The target was a DUF1795 domain-containing protein from Leptospira, possibly a single domain of the full protein. Its site comprised one face of a helix, neighbouring strands and an adjoining loop.

Target sequence: MNRVLFILLIFSVFTSLSTSPENKKEPHSPLNLIIPFDWFPMEPFAGGIFAAKNYNESASVLITRKELIEPVDQGALNKELQMGIIDSIKKGNGRILEFGESEVASRPAFRVHYKDKGSNLHILHITLFKENVMYGIMFFCMGTDPGKRYDVQKMVKKAYFRVDA

Starting nanobody (VHH): QLQLVESGGGLVQAGGSLRLSCTASGFTNIMGWFRQGPGKEREFVASISRRLRDINYADSVKGRFTISRDNAKNTLYLQMNSLKSEDTAVYYCAAGKSVFALFPEREKYYDYWGKGTRVTVSS

Co-folded model of the target and the binder:
């Protein structure tokens, strides 16, 4: 199934469903973004822990959180995991445009820029790990690479893990 | 070529229990069980991720079946309790490369398939 197309449906049709199984508020959201003044939080969808969209809805963001059965060794993404993420995106009907390793929130991260095969939606999907959790940051834009937006670049550069426990 | 070998199928009376196993010859991410009853299309039973706490069941087996895996042994299990005649089928182990799947019941997420093990539930 196409993940990108599914997320579009969630924005228009299924916003309340995306929060049902994960209705409990995450007591602390350890991965945080510094949200620009012209972006507004919204109800998270697709099991996410945070979502926001900009004032004219030309871009949006979703943060996801999935527990691991066992911790990721040394916090580094390996080739098997990277290829598994790409496989997941392709089988979700995503066309891979660019991918690579990066650093986000002072941790190794794997980023994938892809496009929905059935629409003009572009996604920048960033994966990183802390302790026993896999975090995703997904930016969505119509017609252009989200990673070329200044507001997205700033949010990625300033992403951080909260120090509170 | 990754190989999947199922075992544990057999004849069991309704209300009984059976445990299926599937050994993979190499690394897998998503794993699952599918089944095909007489004259029916193959259908999803359950799935489990290697790394994520992400377990899914078909509604028809929820509460009666438990999927689990032992990553050190590359082995997938299906504990089937309170068996019914409609659970009679060939059970297939399946595995894929995907780290996550939004709709894990879809066969496209599974690149490798076993030959199946037959389960017959008599009344």
């Amino acid at each position: 199934m196409n993940r990108v197309l599914f997320i579009l449906l969630i924005f228009s049709v299924f916003t309340s469903l995306s929060t049902s199984p994960e209705n409990k508020k995450e007591p602390h959201s350890p991965l945080n973004l510094i949200i620009p003044f012209d972006w507004f939080p919204m109800e998270p969808f697709a099991g996410g822990i945070f979502a926001a969209k900009n004032y004219n809805e030309s871009a949006s963001v979703l943060i996801t959180r999935k527990e691991l059965i066992e911790p990721v060794d040394q916090g580094a993404l390996n080739k098997e995991l990277q290829m598994g993420i790409i496989d997941s995106i392709k089988k979700g009907n995503g066309r891979i445009l660019e991918f690579g390793e990066s650093e986000v929130a002072s941790r190794p991260a794997f980023r994938v820029h892809y496009k929905d095969k059935g629409s003009n939606l572009h996604i920048l999907h960033i994966t990183l790990f802390k302790e026993n959790v896999m975090y995703g940051i997904m930016f969505f834009c119509m017609g252009t690479d989200p990673g070329k937006r200044y507001d997205v670049q700033k949010m990625v550069k300033k992403a951080y893990f909260r120090v509170d426990a | 070529q990754l190989q999947l070998v199922e075992s544990g199928g057999g004849l069991v009376q309704a209300g009984g229990s059976l445990r299926l196993s599937c050994t993979a010859s190499g690394f897998t991410n998503i794993m699952g069980w599918f089944r095909q009853g007489p004259g029916k299309e193959r259908e999803f039973v359950a799935s489990i991720s290697r790394r994520l706490r992400d377990i899914n069941y078909a509604d028809s087996v929820k509460g009666r079946f438990t999927i689990s895996r032992d990553n050190a042994k590359n082995t997938l299990y299906l504990q089937m309790n309170s068996l019914k005649s409609e659970d009679t089928a060939v059970y297939y182990c399946a595995a894929g490369k995907s780290v996550f799947a939004l709709f894990p019941e879809r066969e496209k997420y599974y690149d490798y398939w076993g030959k199946g093990t037959r389960v017959t539930v008599s009344s």

All structures and effects on binding were computed predictions, and none was measured. Numbering is sequential along each chain and follows no antibody scheme.

At the start, the binder's CDR2 lay along target residues K66 to I69, while CDR3 covered the target helix from L81 to K91. In CDR1, binder F27 rested against target E80. Each trial made one substitution in the best design so far, called the parent.

Under Y109V, in CDR3, the interface was predicted to become much weaker, and the starting design remained the parent. The tyrosine had rested against target K91. The variant could not be placed reliably on the target, so its contacts were unknown, though a short, branched valine may have lacked the ring's reach.

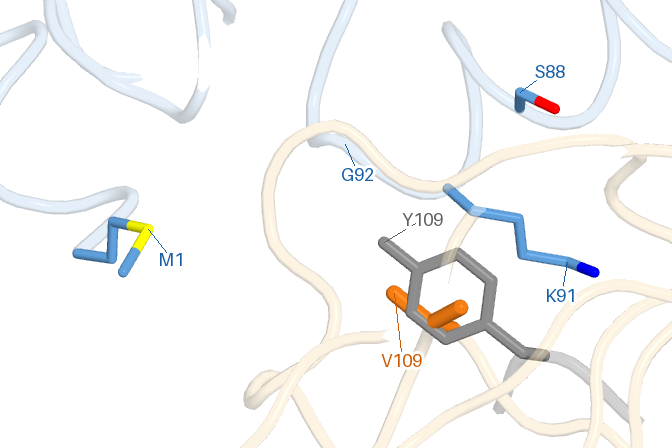
Y109V near target S88, K91 and G92, with the old side chain gray, the new one orange and target residues blue. These views use one predicted model apiece and draw its polar contacts as dashes; only those that persist from model to model count as bonds in the text.

The L102W variant was predicted to gain a great deal of affinity and became the parent. At this CDR3 position, leucine had made no consistent contact, whereas tryptophan lay against target I89 and G92. The broad indole probably reached helix surface left open by the glycine's lack of a side chain.

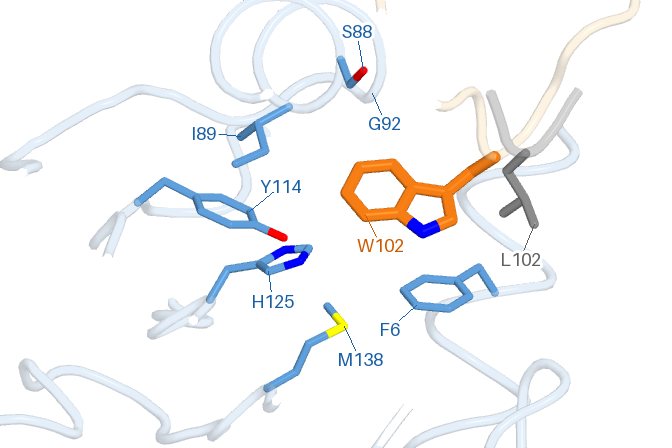
L102W with target S88, I89, G92 and H125.

For the E105R variant, the computed strength of binding shrank, and the glutamate was kept. Neither side chain at this CDR3 position held a contact with the target, although binder W102 gained one with target F14. The contacts did not explain the loss.

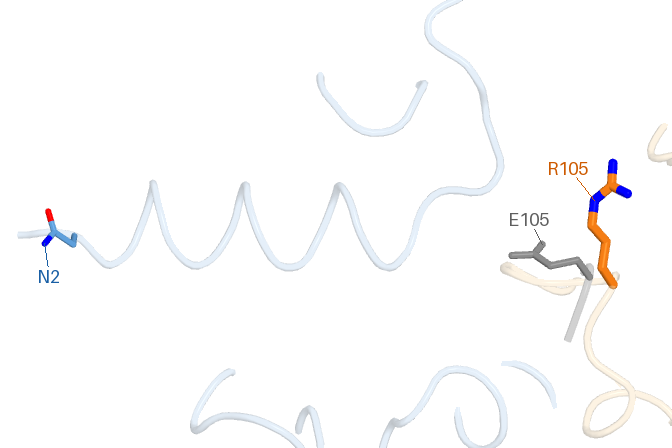
E105R with target N2.

Relative to the parent, L52I in CDR2 seemed to disfavor complex formation in the prediction and was dropped. Both isomers touched target K66 and M134. With the partners unchanged, the cost may have come from branching closer to the backbone, since neighbouring binder R53 lost its packing against target I69.

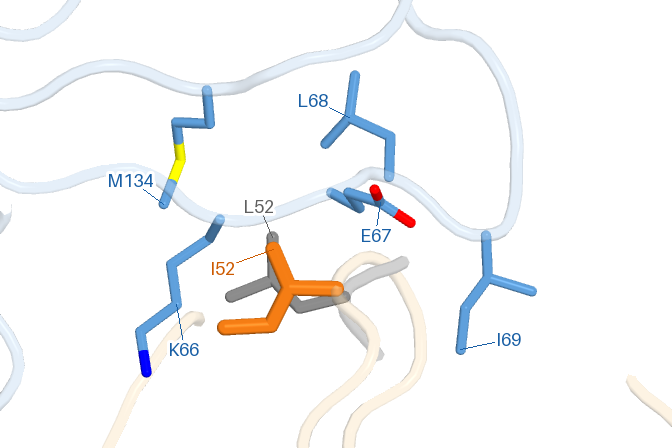
L52I with target K66, I69 and M134.

R51I, in CDR2, improved predicted binding and was carried forward alongside L102W. Isoleucine kept the arginine's main-chain hydrogen bond to target I69 and added packing against target L68, suggesting that a nonpolar side chain suited this loop. Elsewhere, binder D54 gained a salt bridge to target K66, and binder Y109 a hydrogen bond to the backbone of target G92.

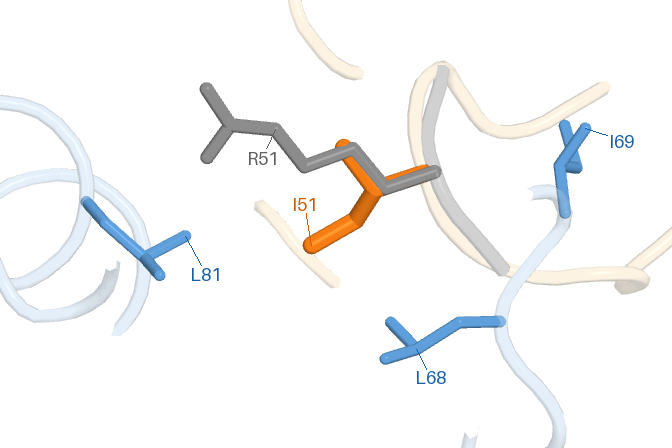
R51I with target L68, I69 and L81.

Had D54W gone ahead, the parent would have been by far the better predicted binder, so the aspartate stayed. This CDR2 residue had formed a salt bridge with target K66, while tryptophan found no lasting contact. Giving up a charge pair for nothing was the likely cost.

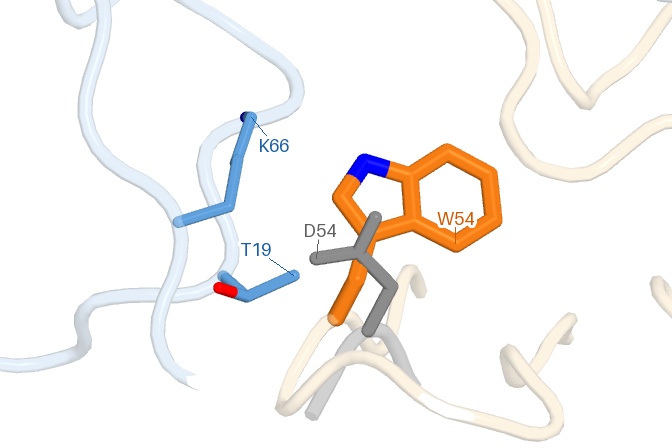
D54W with target T19 and K66.

Under S98Q, in CDR3, the modelled interface became much weaker, and the parent stood. Serine had made hydrogen bonds to target D87, including one from its backbone, and had touched target S88. Glutamine touched both residues but made neither bond. Binder K108 also lost its hold on target K91, and binder Y109 its bond to target G92, so the longer side chain may have unsettled the loop's seating on the helix.

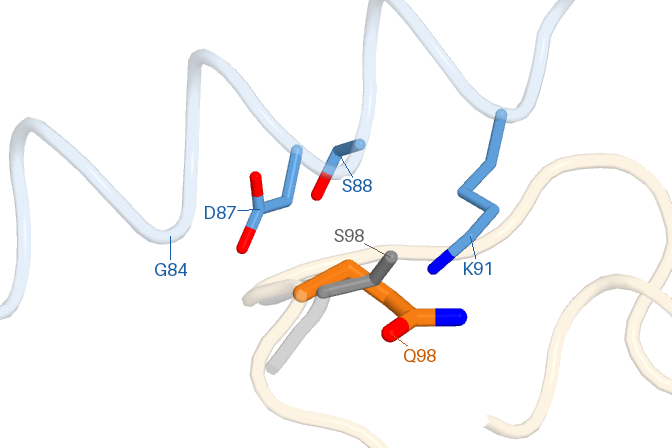
S98Q with target D87, S88 and K91.

The D54Y variant was expected to lose much of the parent's affinity and was set aside. Tyrosine reached target S18, but the salt bridge to target K66 disappeared, as did the bond from binder Y109 to target G92. The new ring contact apparently could not replace what aspartate provided.

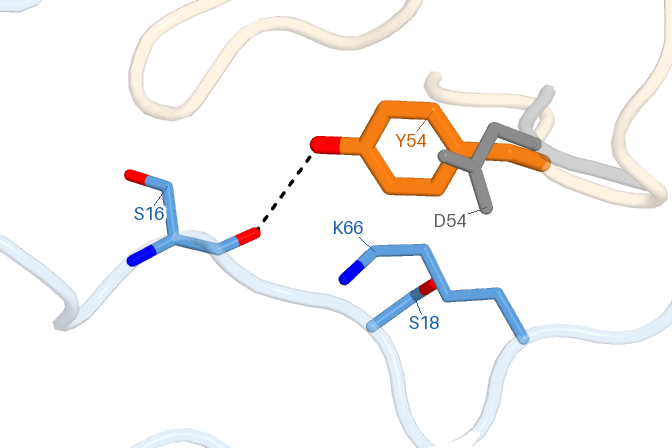
D54Y with target S16, S18 and K66.

For the R53Y variant, predicted binding strength fell sharply, and arginine was retained in CDR2. Tyrosine preserved the main-chain hydrogen bond to target E67 and the packing against target E67 and I69, and it added target L68. It could not preserve the salt bridge to E67, which suggested that charge mattered more here than extra packing.

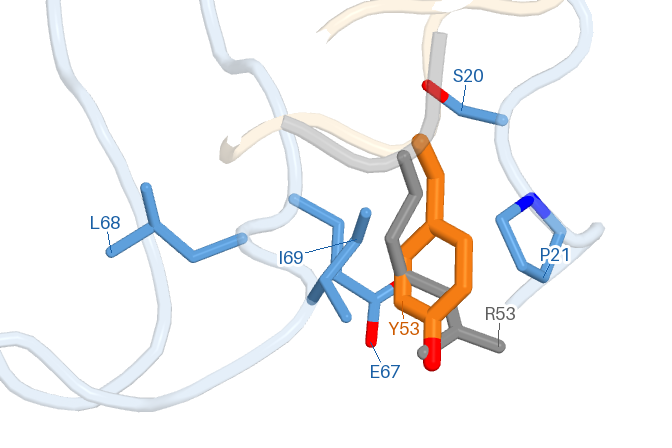
R53Y with target E67, L68 and I69.

Relative to the parent, V99L in CDR3 was predicted to favor complex formation, and it joined R51I+L102W. Like valine, leucine sat against target L81, G84 and I85, with backbone hydrogen bonds to target G84 and S88. The unchanged contacts left the gain unexplained, although the longer side chain may have filled this nonpolar patch more closely.

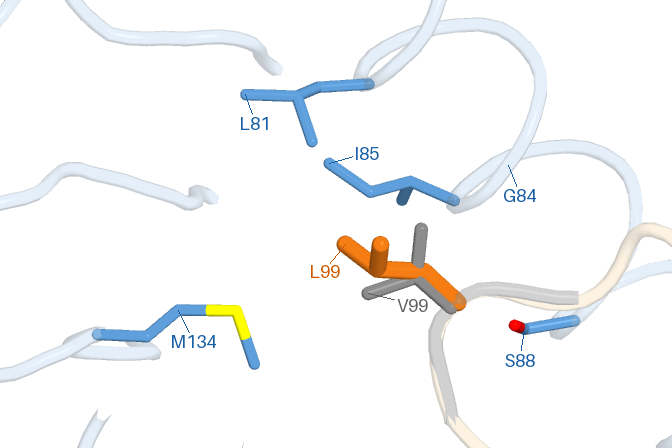
V99L with target L81, G84, I85 and S88.

F100I, in CDR3, weakened computed binding and was not kept. Phenylalanine had covered target I85, S88 and H125. Isoleucine kept the backbone hydrogen bond to S88 but leaned on target M134 instead. New contacts from binder I51 to target L81 and from binder W102 to target S88 seemingly did not make up for the ring's broader coverage.

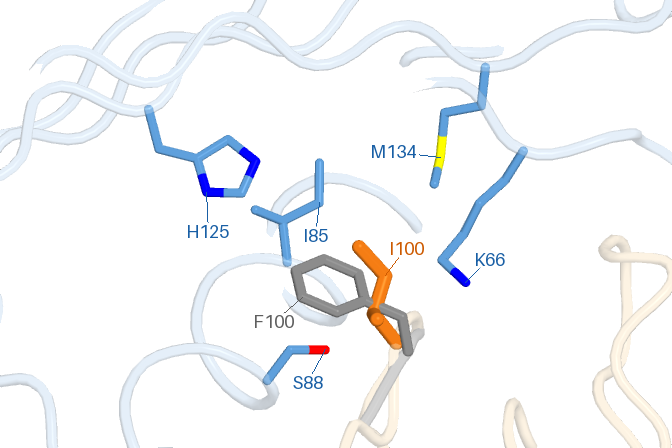
F100I with target I85, S88, H125 and M134.

With F27H in place, the parent was roughly matched in predicted binding, and the substitution was not carried forward. Both rings at this CDR1 position lay against target E80, and histidine added a hydrogen bond to it. That bond may have done little more than repay the cost of taking polar groups out of water.

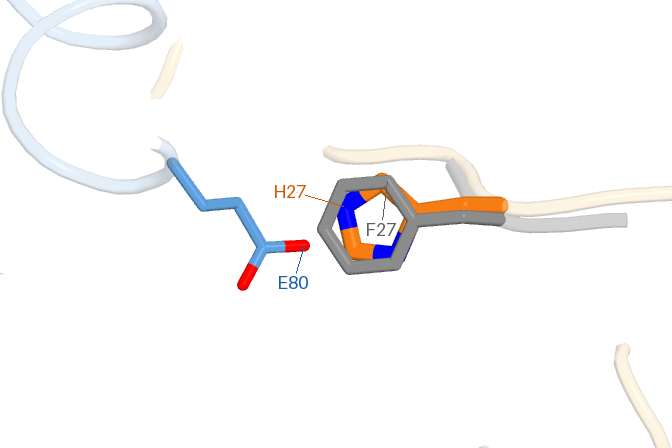
F27H with target E80.

Under F100N, the interface was predicted to become far weaker, and phenylalanine stayed. Asparagine kept the backbone bond to target S88 and added another hydrogen bond to it, but the ring's packing was gone and the binder shifted on the target. Binder L99 traded target L81 for M134, binder S98 gained packing against target D87, and binder K108 lost its packing against target K91. Together with F100I, this suggested that the ring helped seat CDR3.

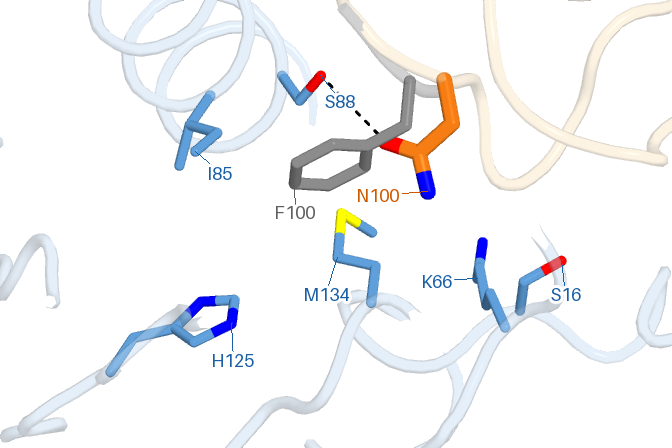
F100N with target I85, S88, H125 and M134.

The D54S variant was predicted to lose affinity heavily and was discarded. Aspartate only grazed target K66 in this parent, and serine had no regular partner. Binder R53 lost a hydrogen bond to the backbone of target I69, while binder W102 picked up target F14, S16 and L17. A lost salt bridge therefore seemed an incomplete explanation at position 54, where aspartate may also have supported the shape of CDR2 or attracted the lysine from a distance.

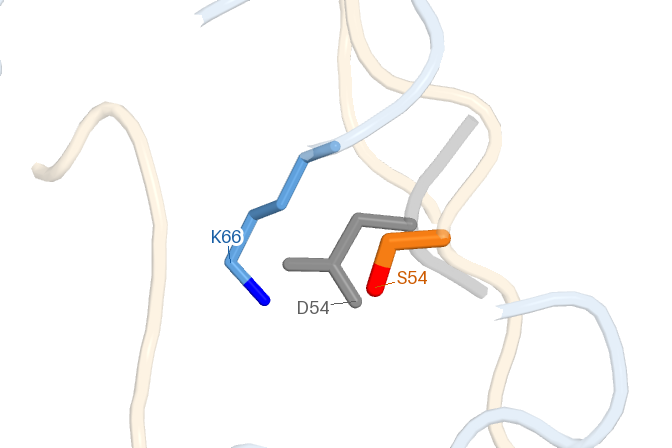
D54S with target K66.

For the F103T variant, the modelled strength of binding persisted at about the same level, and the parent was left unchanged. This CDR3 phenylalanine had touched target R3, whereas threonine made no stable contact. Binder K108 also lost its packing against target K91. Neither contact appeared to contribute much.

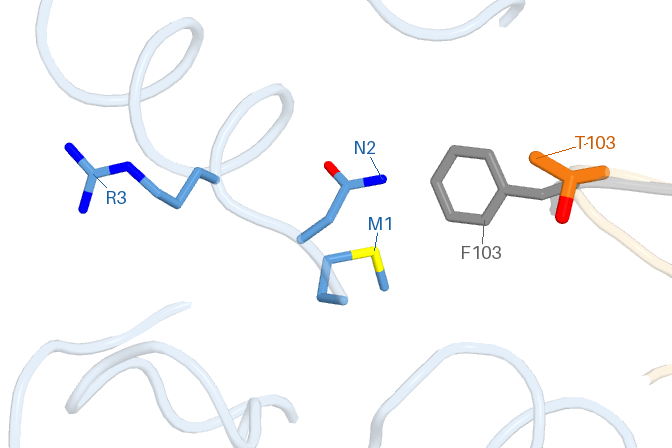
F103T with target M1, N2 and R3.

The best design overall was R51I+V99L+L102W. It was predicted to bind far better than the starting nanobody, and its interface was modelled with confidence.

Final sequence: QLQLVESGGGLVQAGGSLRLSCTASGFTNIMGWFRQGPGKEREFVASISRILRDINYADSVKGRFTISRDNAKNTLYLQMNSLKSEDTAVYYCAAGKSLFAWFPEREKYYDYWGKGTRVTVSS

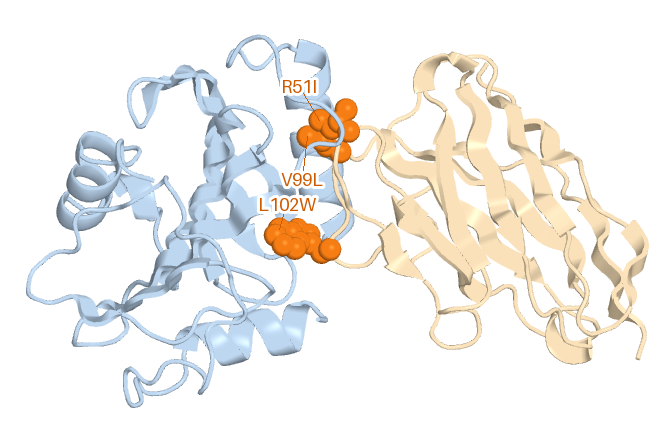
The final complex, with the target pale blue, the binder pale orange and the side chains of R51I+V99L+L102W as orange spheres.

Against the target helix, the predictions favored well-fitted hydrophobic side chains in CDR3. These were leucine at binder position 99 over target L81, G84 and I85, phenylalanine at 100 over target I85, S88 and H125, and tryptophan at 102, which ended up against target G92 and H125 and gave the largest single gain. They also favored a small serine at 98, hydrogen bonded to target D87, and tyrosine at 109 beside target K91.

In CDR2, the predictions favored main-chain pairing with target E67 and I69, supported by isoleucine at binder position 51 against target L68 and leucine at 52 against target K66 and M134. Complementary charges completed this stretch, with arginine at 53 for target E67 and aspartate at 54 near target K66.

Binder positions 27 and 103 each tolerated the one polar replacement tried. The predictions argued against replacing the charged residues at 53 or 54, lengthening 98 to glutamine, removing the rings at 100 or 109, putting isoleucine at 52, and reversing the charge at 105. Added bulk paid off where it reached nonpolar surface while leaving the existing hydrogen bonds and charge pairs in place.